Student: What surface does this 94-residue minibinder cover on its target, a DUF4844 domain-containing protein from Pseudoalteromonas?

The target sequence is MYDPLEDIIDQKLDVSDETVRSLISLSKGDLFSDLPGEIPGEKEMLIEHFQTVIDAIIQGIVANPSKLWVFTIIQTALIEIDGEDTETKEHFGDHIEMIMDVLSIESSDGLLGHYL

The starting binder is SNAGTRLMNLLERANREAAATDDPGKVYRLTKIKLHDDFGIGSKTSKAIMKRFKKLAEEARKKGRLITREQIEEILEGHDDEALKKVLKELEEQ

Predicted structure:
Amino acid sequence: MYDPLEDIIDQKLDVSDETVRSLISLSKGDLFSDLPGEIPGEKEMLIEHFQTVIDAIIQGIVANPSKLWVFTIIQTALIEIDGEDTETKEHFGDHIEMIMDVLSIESSDGLLGHYL
Amino acid sequence: SNAGTRLMNLLERANREAAATDDPGKVYRLTKIKLHDDFGIGSKTSKAIMKRFKKLAEEARKKGRLITREQIEEILEGHDDEALKKVLKELEEQ
Repeated sequence: MYDPLEDIIDQKLDVSDETVRSLISLSKGDLFSDLPGEIPGEKEMLIEHFQTVIDAIIQGIVANPSKLWVFTIIQTALIEIDGEDTETKEHFGDHIEMIMDVLSIESSDGLLGHYL
Repeated sequence: SNAGTRLMNLLERANREAAATDDPGKVYRLTKIKLHDDFGIGSKTSKAIMKRFKKLAEEARKKGRLITREQIEEILEGHDDEALKKVLKELEEQ
């Protein structure tokens, strides 16, 4: 019914070689390192969803330097984790915000608040 | 209207809402998102702010209290975040 992508204020992103290198560096980092690790497979599941998102962004961002395009990809993962608990959503949201920081996206225009 | 007042209002509302709900984790999570979305505070800084905020809020709630405005101001100090520094400068002008 309601699609929060409709409220995104699109923005052309300034994508440089350093932008792409920063996304790659983030993707290779110690993802979800502060997750407590008490639930078997939880960290691996979050890494898998995050890796799917960031790999798609890395592959397409030069051709699609658009905030709306980025959030179209992010939304897919947010739907997948919608049923998870508070701690899972918190850590996933933190990592999505790291992508936003690399891309100089200051606001999700309510998209993160809708799903998380 | 100034960003400093809006930031203090956000955190004071989160303080009261977390004490009144059966799901305070959601209040903290959404507040963290707004620190980033509405104020431009970076992800690392907003995470650090909310970690301290949650800890103090839960301790105060065990005593039947809310955290004080002075504690909220303390939580916001000492971060190396340009957006936050700008917001705090506006708050000092009150």

Tutor: Its second and third helices cover an acidic helical face bearing the target's Glu90, Asp94, Glu97 and Asp101. They also reach the loop around the target's Ser107 and Ser108, and a nonpolar patch at Leu112 and Leu116. Every structure and binding outcome here comes from computation rather than measurement. Each candidate carries replacements in the binder and is compared with the reference, the best design so far.

Student: Is Ser43Arg predicted to make the association less stable?

Tutor: Yes, less stable. The binder's Ser43, in helix 3, lies against the target's Glu97 and hydrogen-bonds to the Asp94 backbone and, through its own backbone, to Asp101. Arginine seems a natural partner for these acids, but this candidate has no reliable pose to explain the result.

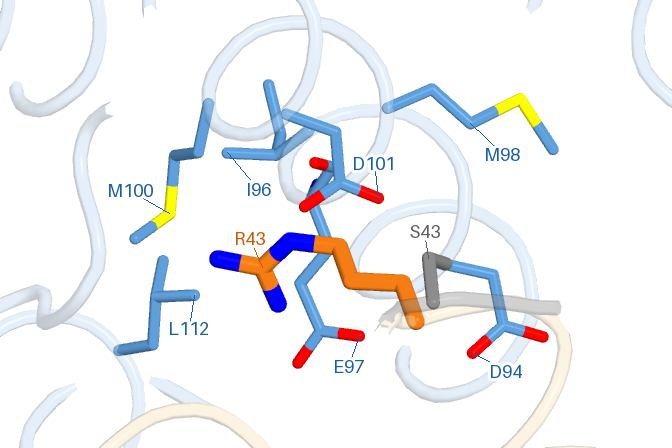
Ser43Arg overlaid on the reference pose near Asp94, Glu97 and Asp101, with the old side chain gray, the new one orange and target residues blue. These views use one predicted model apiece and draw its polar contacts as dashes; the description keeps to bonds found in a majority of the models.

Student: Would we expect a worse binder with Ser43Glu?

Tutor: Yes, it is predicted to bind worse. Its placement is uncertain, but a negative charge among the target's Asp94, Glu97 and Asp101 would plausibly be repelled.

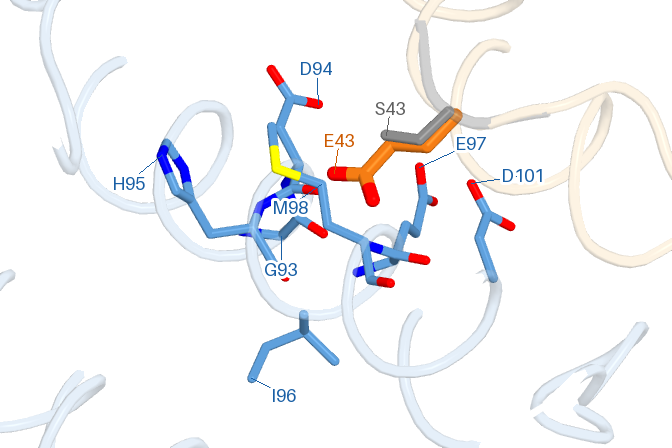
Ser43Glu overlaid on the reference pose near Asp94, Glu97 and Asp101.

Student: Is Ser46His an upgrade for predicted binding?

Tutor: No, a downgrade. The binder's Ser46, also in helix 3, only grazes the target's Glu97. A ring might crowd that spot, though no dependable complex emerges to confirm it.

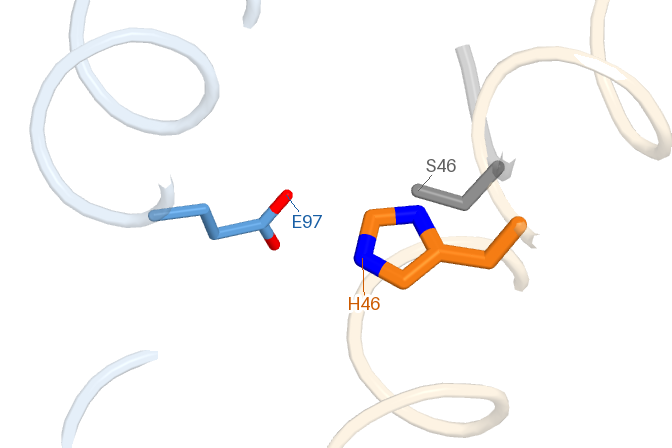
Ser46His beside the target's Glu97.

Student: Does Arg29Leu + Lys32Arg + Ile33Gln compromise modelled binding?

Tutor: Yes, it does. In the reference's helix 2, Arg29 hydrogen-bonds to the target's Thr86 and Leu116 backbone, Lys32 forms salt bridges with Asp94 and Glu97, and Ile33 rests on Leu112, Gly113 and Leu116. Polar glutamine may suit that greasy patch poorly, but the pose is unresolved and no single replacement can be blamed.

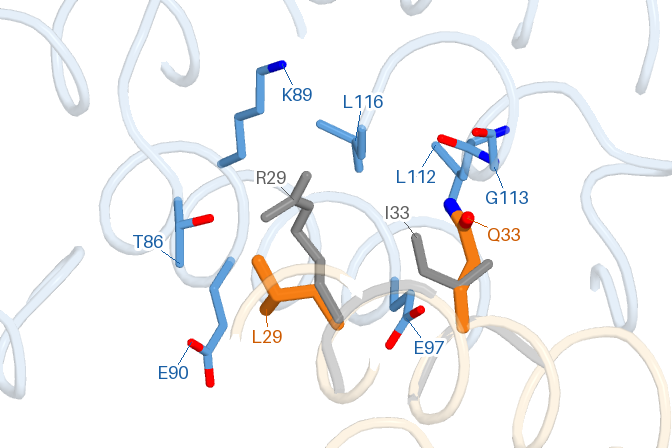
Arg29Leu and Ile33Gln overlaid on the reference pose near Thr86, Leu112 and Leu116.

Student: Should Lys32Ala + Gly42Lys + Ser43Gly make it a weaker binder?

Tutor: Yes, weaker in the prediction, with no trustworthy pose. Alanine cannot keep Lys32's salt bridges, and glycine may loosen helix 3. The binder's Gly42, in a loop, only brushes the target's Asp101. Their separate effects are unknown.

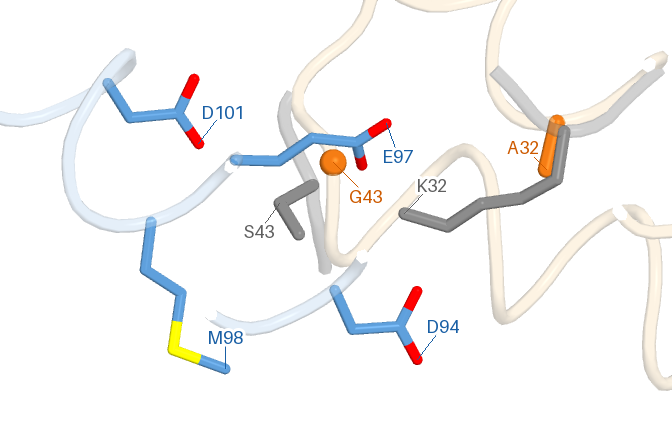
Ser43Gly and Lys32Ala overlaid on the reference pose near Asp94, Glu97 and Asp101.

Student: Would you rate Leu30Glu positive, negative or null for predicted affinity?

Tutor: Negative, most likely. The binder's Leu30, in helix 2, skims the target's Gly113 and Leu116. A charge beside that nonpolar patch may be costly, although the candidate cannot be placed with confidence.

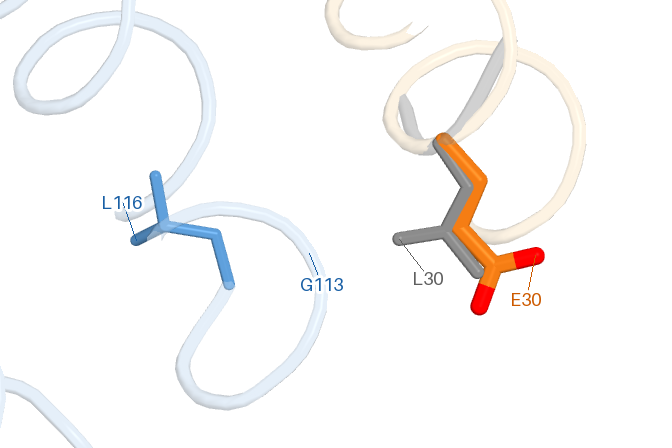
Leu30Glu overlaid on the reference pose near Gly113 and Leu116.

Student: Does Lys32Arg alone make the modelled association less stable?

Tutor: Yes, stability falls. Arginine keeps the charge that pairs the binder's Lys32 with the target's Asp94 and Glu97. The pose is uncertain, and the old contacts don't explain the decline.

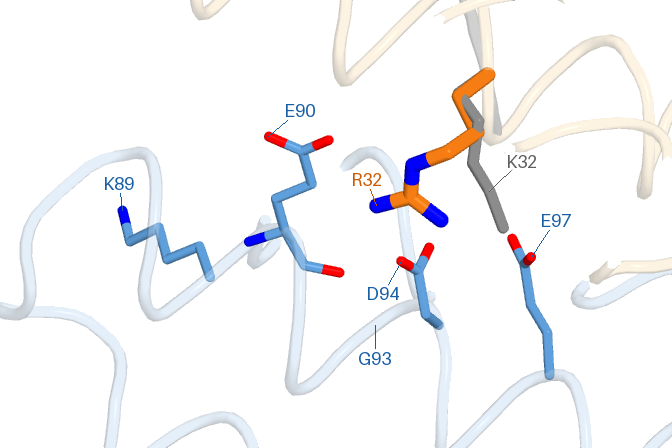
Lys32Arg overlaid on the reference pose near Asp94 and Glu97.

Student: Is the binder predicted to be worse after Lys47Phe?

Tutor: Yes, it binds worse in the model. Lys47, in helix 3, forms salt bridges with the target's Asp34 and Asp94. No firm pose results, but an uncharged ring cannot supply those pairings, which probably matters.

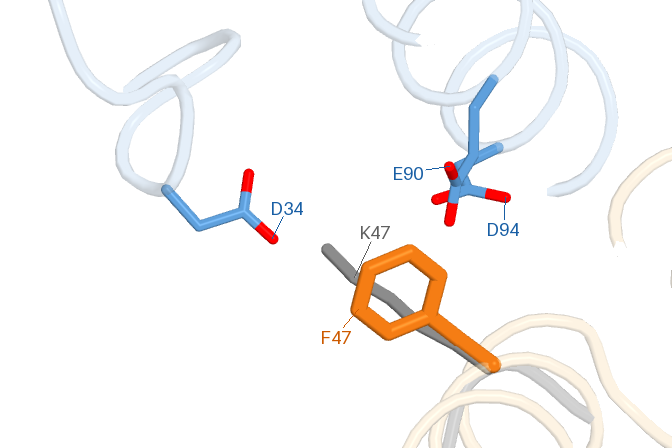
Lys47Phe overlaid on the reference pose near Asp34 and Asp94.

Student: Is Asp23Asn + Lys26Pro + Arg29Ile an expected upgrade for binding?

Tutor: No, a downgrade, so the starting design remains the reference. The binder's Asp23, in a loop, and Lys26, in helix 2, hardly reach the target's Thr86. Proline could disturb the helix, and isoleucine lacks Arg29's hydrogen-bonding group, but without a credible pose these are guesses.

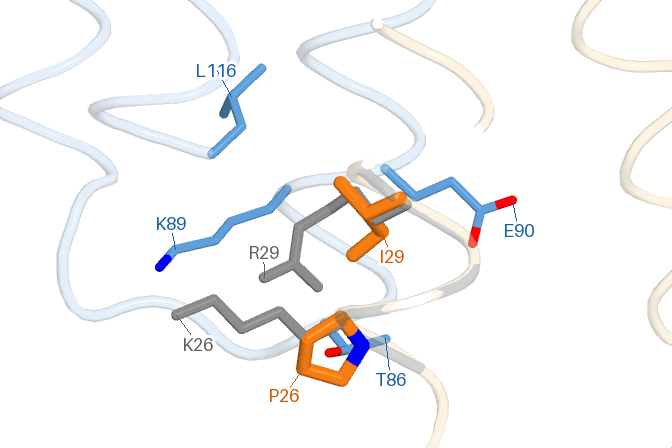
Arg29Ile and Lys26Pro overlaid on the reference pose near Thr86, Glu90 and Leu116.

Student: Does His36Arg compromise predicted binding?

Tutor: No, it is a large improvement and becomes the reference. The binder's His36, in helix 2, sits against the target's Glu97 and Met100 and hydrogen-bonds to Asp101. Arginine keeps that packing, forms salt bridges with both acids, and hydrogen-bonds to the backbone of Ile105 and Glu106. Its length and charge apparently let it engage helix and loop together. Meanwhile, the binder's Ser43 trades its earlier hydrogen bonds for one to Glu97.

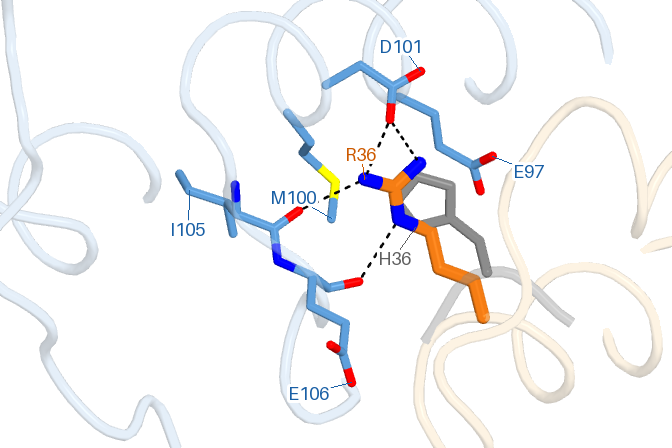
His36Arg with the target's Glu97, Met100, Asp101, Ile105 and Glu106.

Student: Is Arg29Gln + Lys32Arg + Ile33Leu expected to weaken binding?

Tutor: No, predicted binding is stronger, and all three carry forward. Gln29 gives up arginine's hydrogen bonds and just rests on the target's Glu90. Arg32 keeps the salt bridges to Asp94 and Glu97, and Leu33 still covers Leu112 and Leu116. Removing Arg29's charge from beside the target's Lys89 may help, although the binder's Lys26 now approaches that lysine. No replacement can take the credit alone.

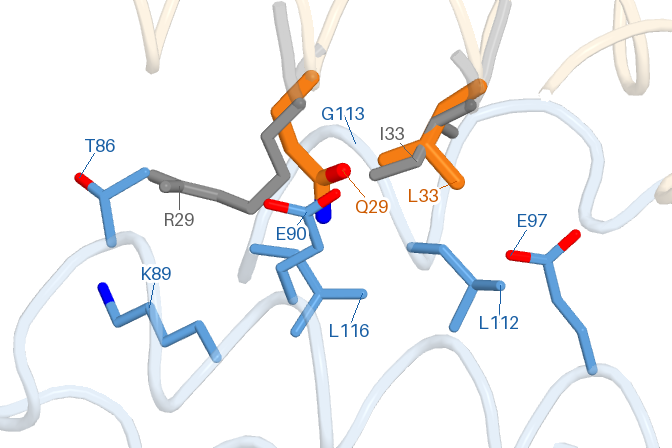
Arg29Gln and Ile33Leu near the target's Lys89, Glu90, Leu112 and Leu116.

Student: On this reference, how does Ser43Arg rate for modelled affinity?

Tutor: Positive, most likely, and it joins the reference. The binder's Ser43 by now makes only glancing contact. Arginine forms salt bridges with the target's Asp94 and Asp101 and lies along Glu97 and Met98, while the binder's Arg32 lets go of Asp94. The same replacement hurt the starting design, so its value depends on context. Perhaps Arg36 settles the binder where Arg43 can reach its partners.

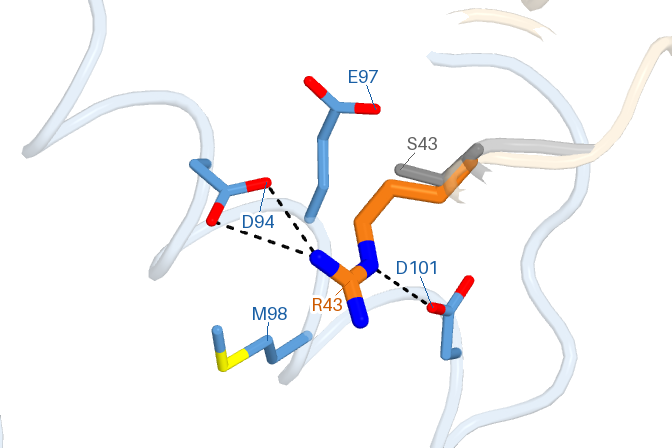
Ser43Arg with the target's Asp94, Glu97, Met98 and Asp101.

Student: Does Lys26Ala lower the computed stability of the association?

Tutor: No, stability is about the same, and the reference keeps Lys26. That lysine scarcely meets the target's Thr86 and Leu116, and alanine still grazes Thr86, so there seems little to lose.

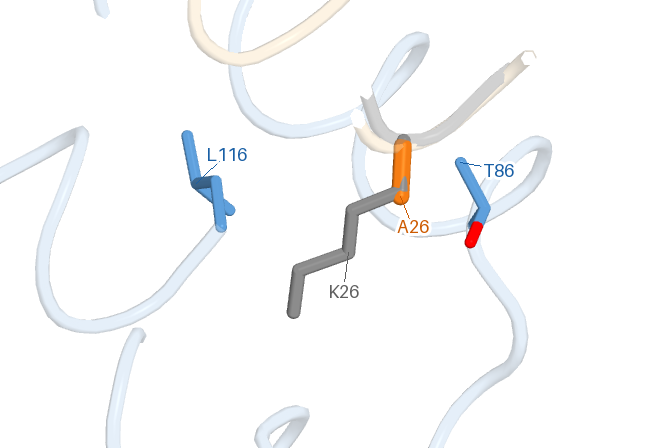
Lys26Ala near the target's Thr86 and Leu116.

Student: Does the model give a worse binder with Arg43His?

Tutor: Yes, far worse. Histidine leans on the target's Asp94 and Glu97 but loses arginine's salt bridges and its contact with Met98. The binder's Arg32 regains Asp94, apparently without compensating. Shorter and mostly neutral, histidine probably cannot span the acids.

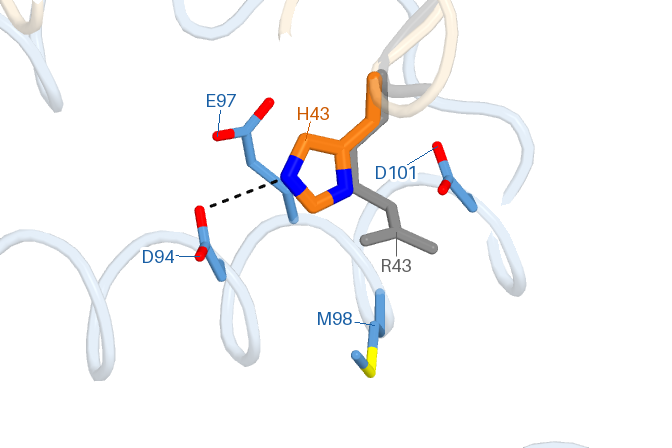
Arg43His among the target's Asp94, Glu97, Met98 and Asp101.

Student: Is Arg32Tyr a predicted upgrade for binding?

Tutor: No, a large downgrade. The salt bridge to the target's Glu97 gives way to a hydrogen bond and packing. The binder's Leu33 also loses Leu116, and its Arg36 loses Met100 and the salt bridge to Asp101. The neutral ring seems to unsettle its neighbors too.

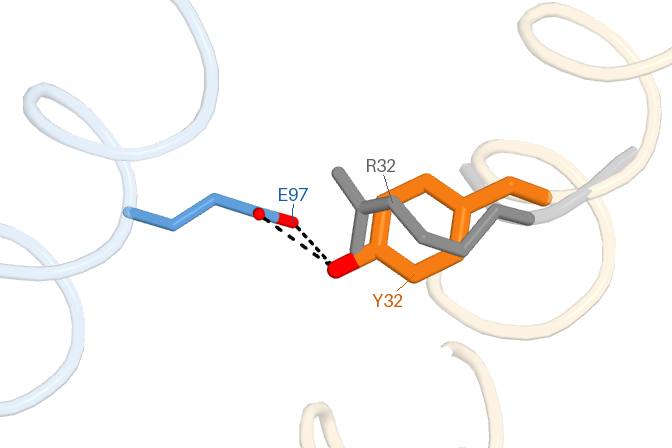
Arg32Tyr beside the target's Glu97.

Student: Would Asp37Glu compromise computed binding?

Tutor: Yes, it would. The binder's Asp37, in helix 2, hydrogen-bonds to the target's Ser107, Ser108 and Gly110 backbone. Glutamate holds both serines but swaps Gly110 for the Asp109 backbone, and the binder's Arg36 slips off Met100. The extra length may shift a close fit.

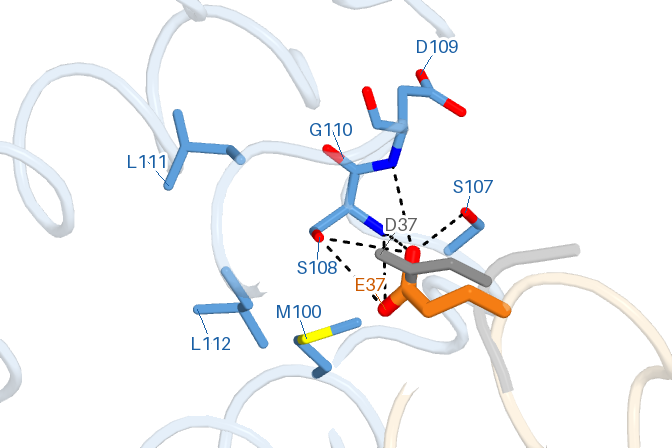
Asp37Glu beside the target's Ser107, Ser108, Asp109 and Gly110.

Student: Is the binder predicted to be weaker with Arg32Asn + Arg36Met + Asp37Lys?

Tutor: Yes, far weaker, and no convincing pose remains. Asparagine and methionine cannot form salt bridges with the target's Glu97 or Asp101, and lysine reverses the charge facing its serine loop. Any or all could contribute.

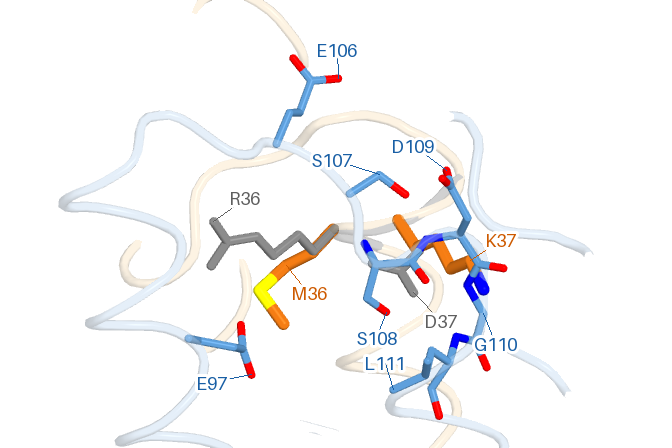
Asp37Lys and Arg36Met overlaid on the reference pose near Glu97, Ser107 and Ser108.

Student: Is Lys47Leu positive, negative or null for expected affinity?

Tutor: Negative, most likely. The binder's Lys47 lies against the target's Asp94 and forms a salt bridge with it, whereas leucine hardly reaches it. Together with the phenylalanine result, this suggests the charge matters.

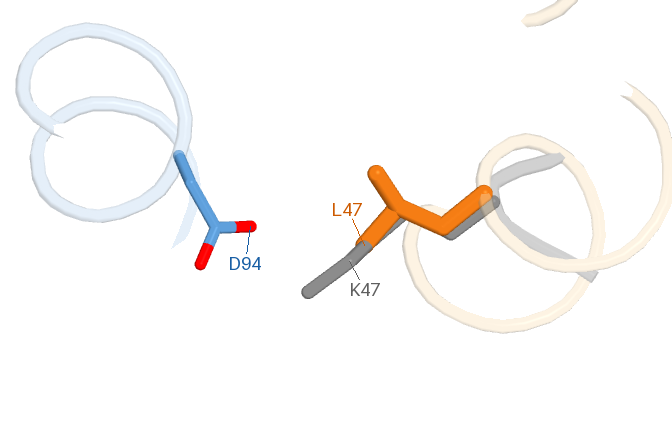
Lys47Leu beside the target's Asp94.

Student: Which design is best overall?

Tutor: The one with Arg29Gln + Lys32Arg + Ile33Leu + His36Arg + Ser43Arg. Its interface is confidently modelled, and it is predicted to bind far better than the start.

Its sequence is SNAGTRLMNLLERANREAAATDDPGKVYQLTRLKLRDDFGIGRKTSKAIMKRFKKLAEEARKKGRLITREQIEEILEGHDDEALKKVLKELEEQ

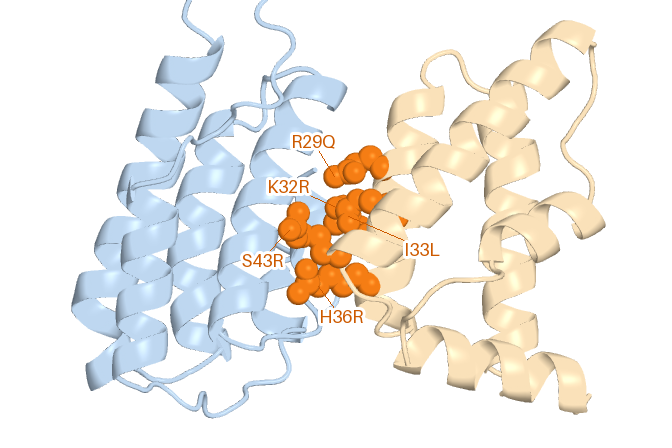
The whole final complex, with the target pale blue, the binder pale orange and side chains that differ from the start as orange spheres.

Student: So what does this target want from a binder?

Tutor: The predictions favor long, positive side chains along its acidic helix. The binder's Arg36 brings the clearest gain, linking the target's Glu97 and Asp101 to the neighboring loop backbone. Arg32 pairs with Glu97 and Lys47 with Asp94. Arg43 spans Asp94 and Asp101, but helps only once the helix 2 replacements are present.

Beyond the acids, they favor a short Asp37 for the target's serine loop and nonpolar residues at binder positions 30 and 33, facing Leu112, Gly113 and Leu116. Neutral Gln29 suits the edge near the target's Lys89, though it is supported only in combination, and the binder's Lys26 appears dispensable.

They argue against acids at binder positions 30 and 43, histidine at 43 or 46, a longer acid at 37, and trading the positive charge at 32 or 47 for a neutral side chain.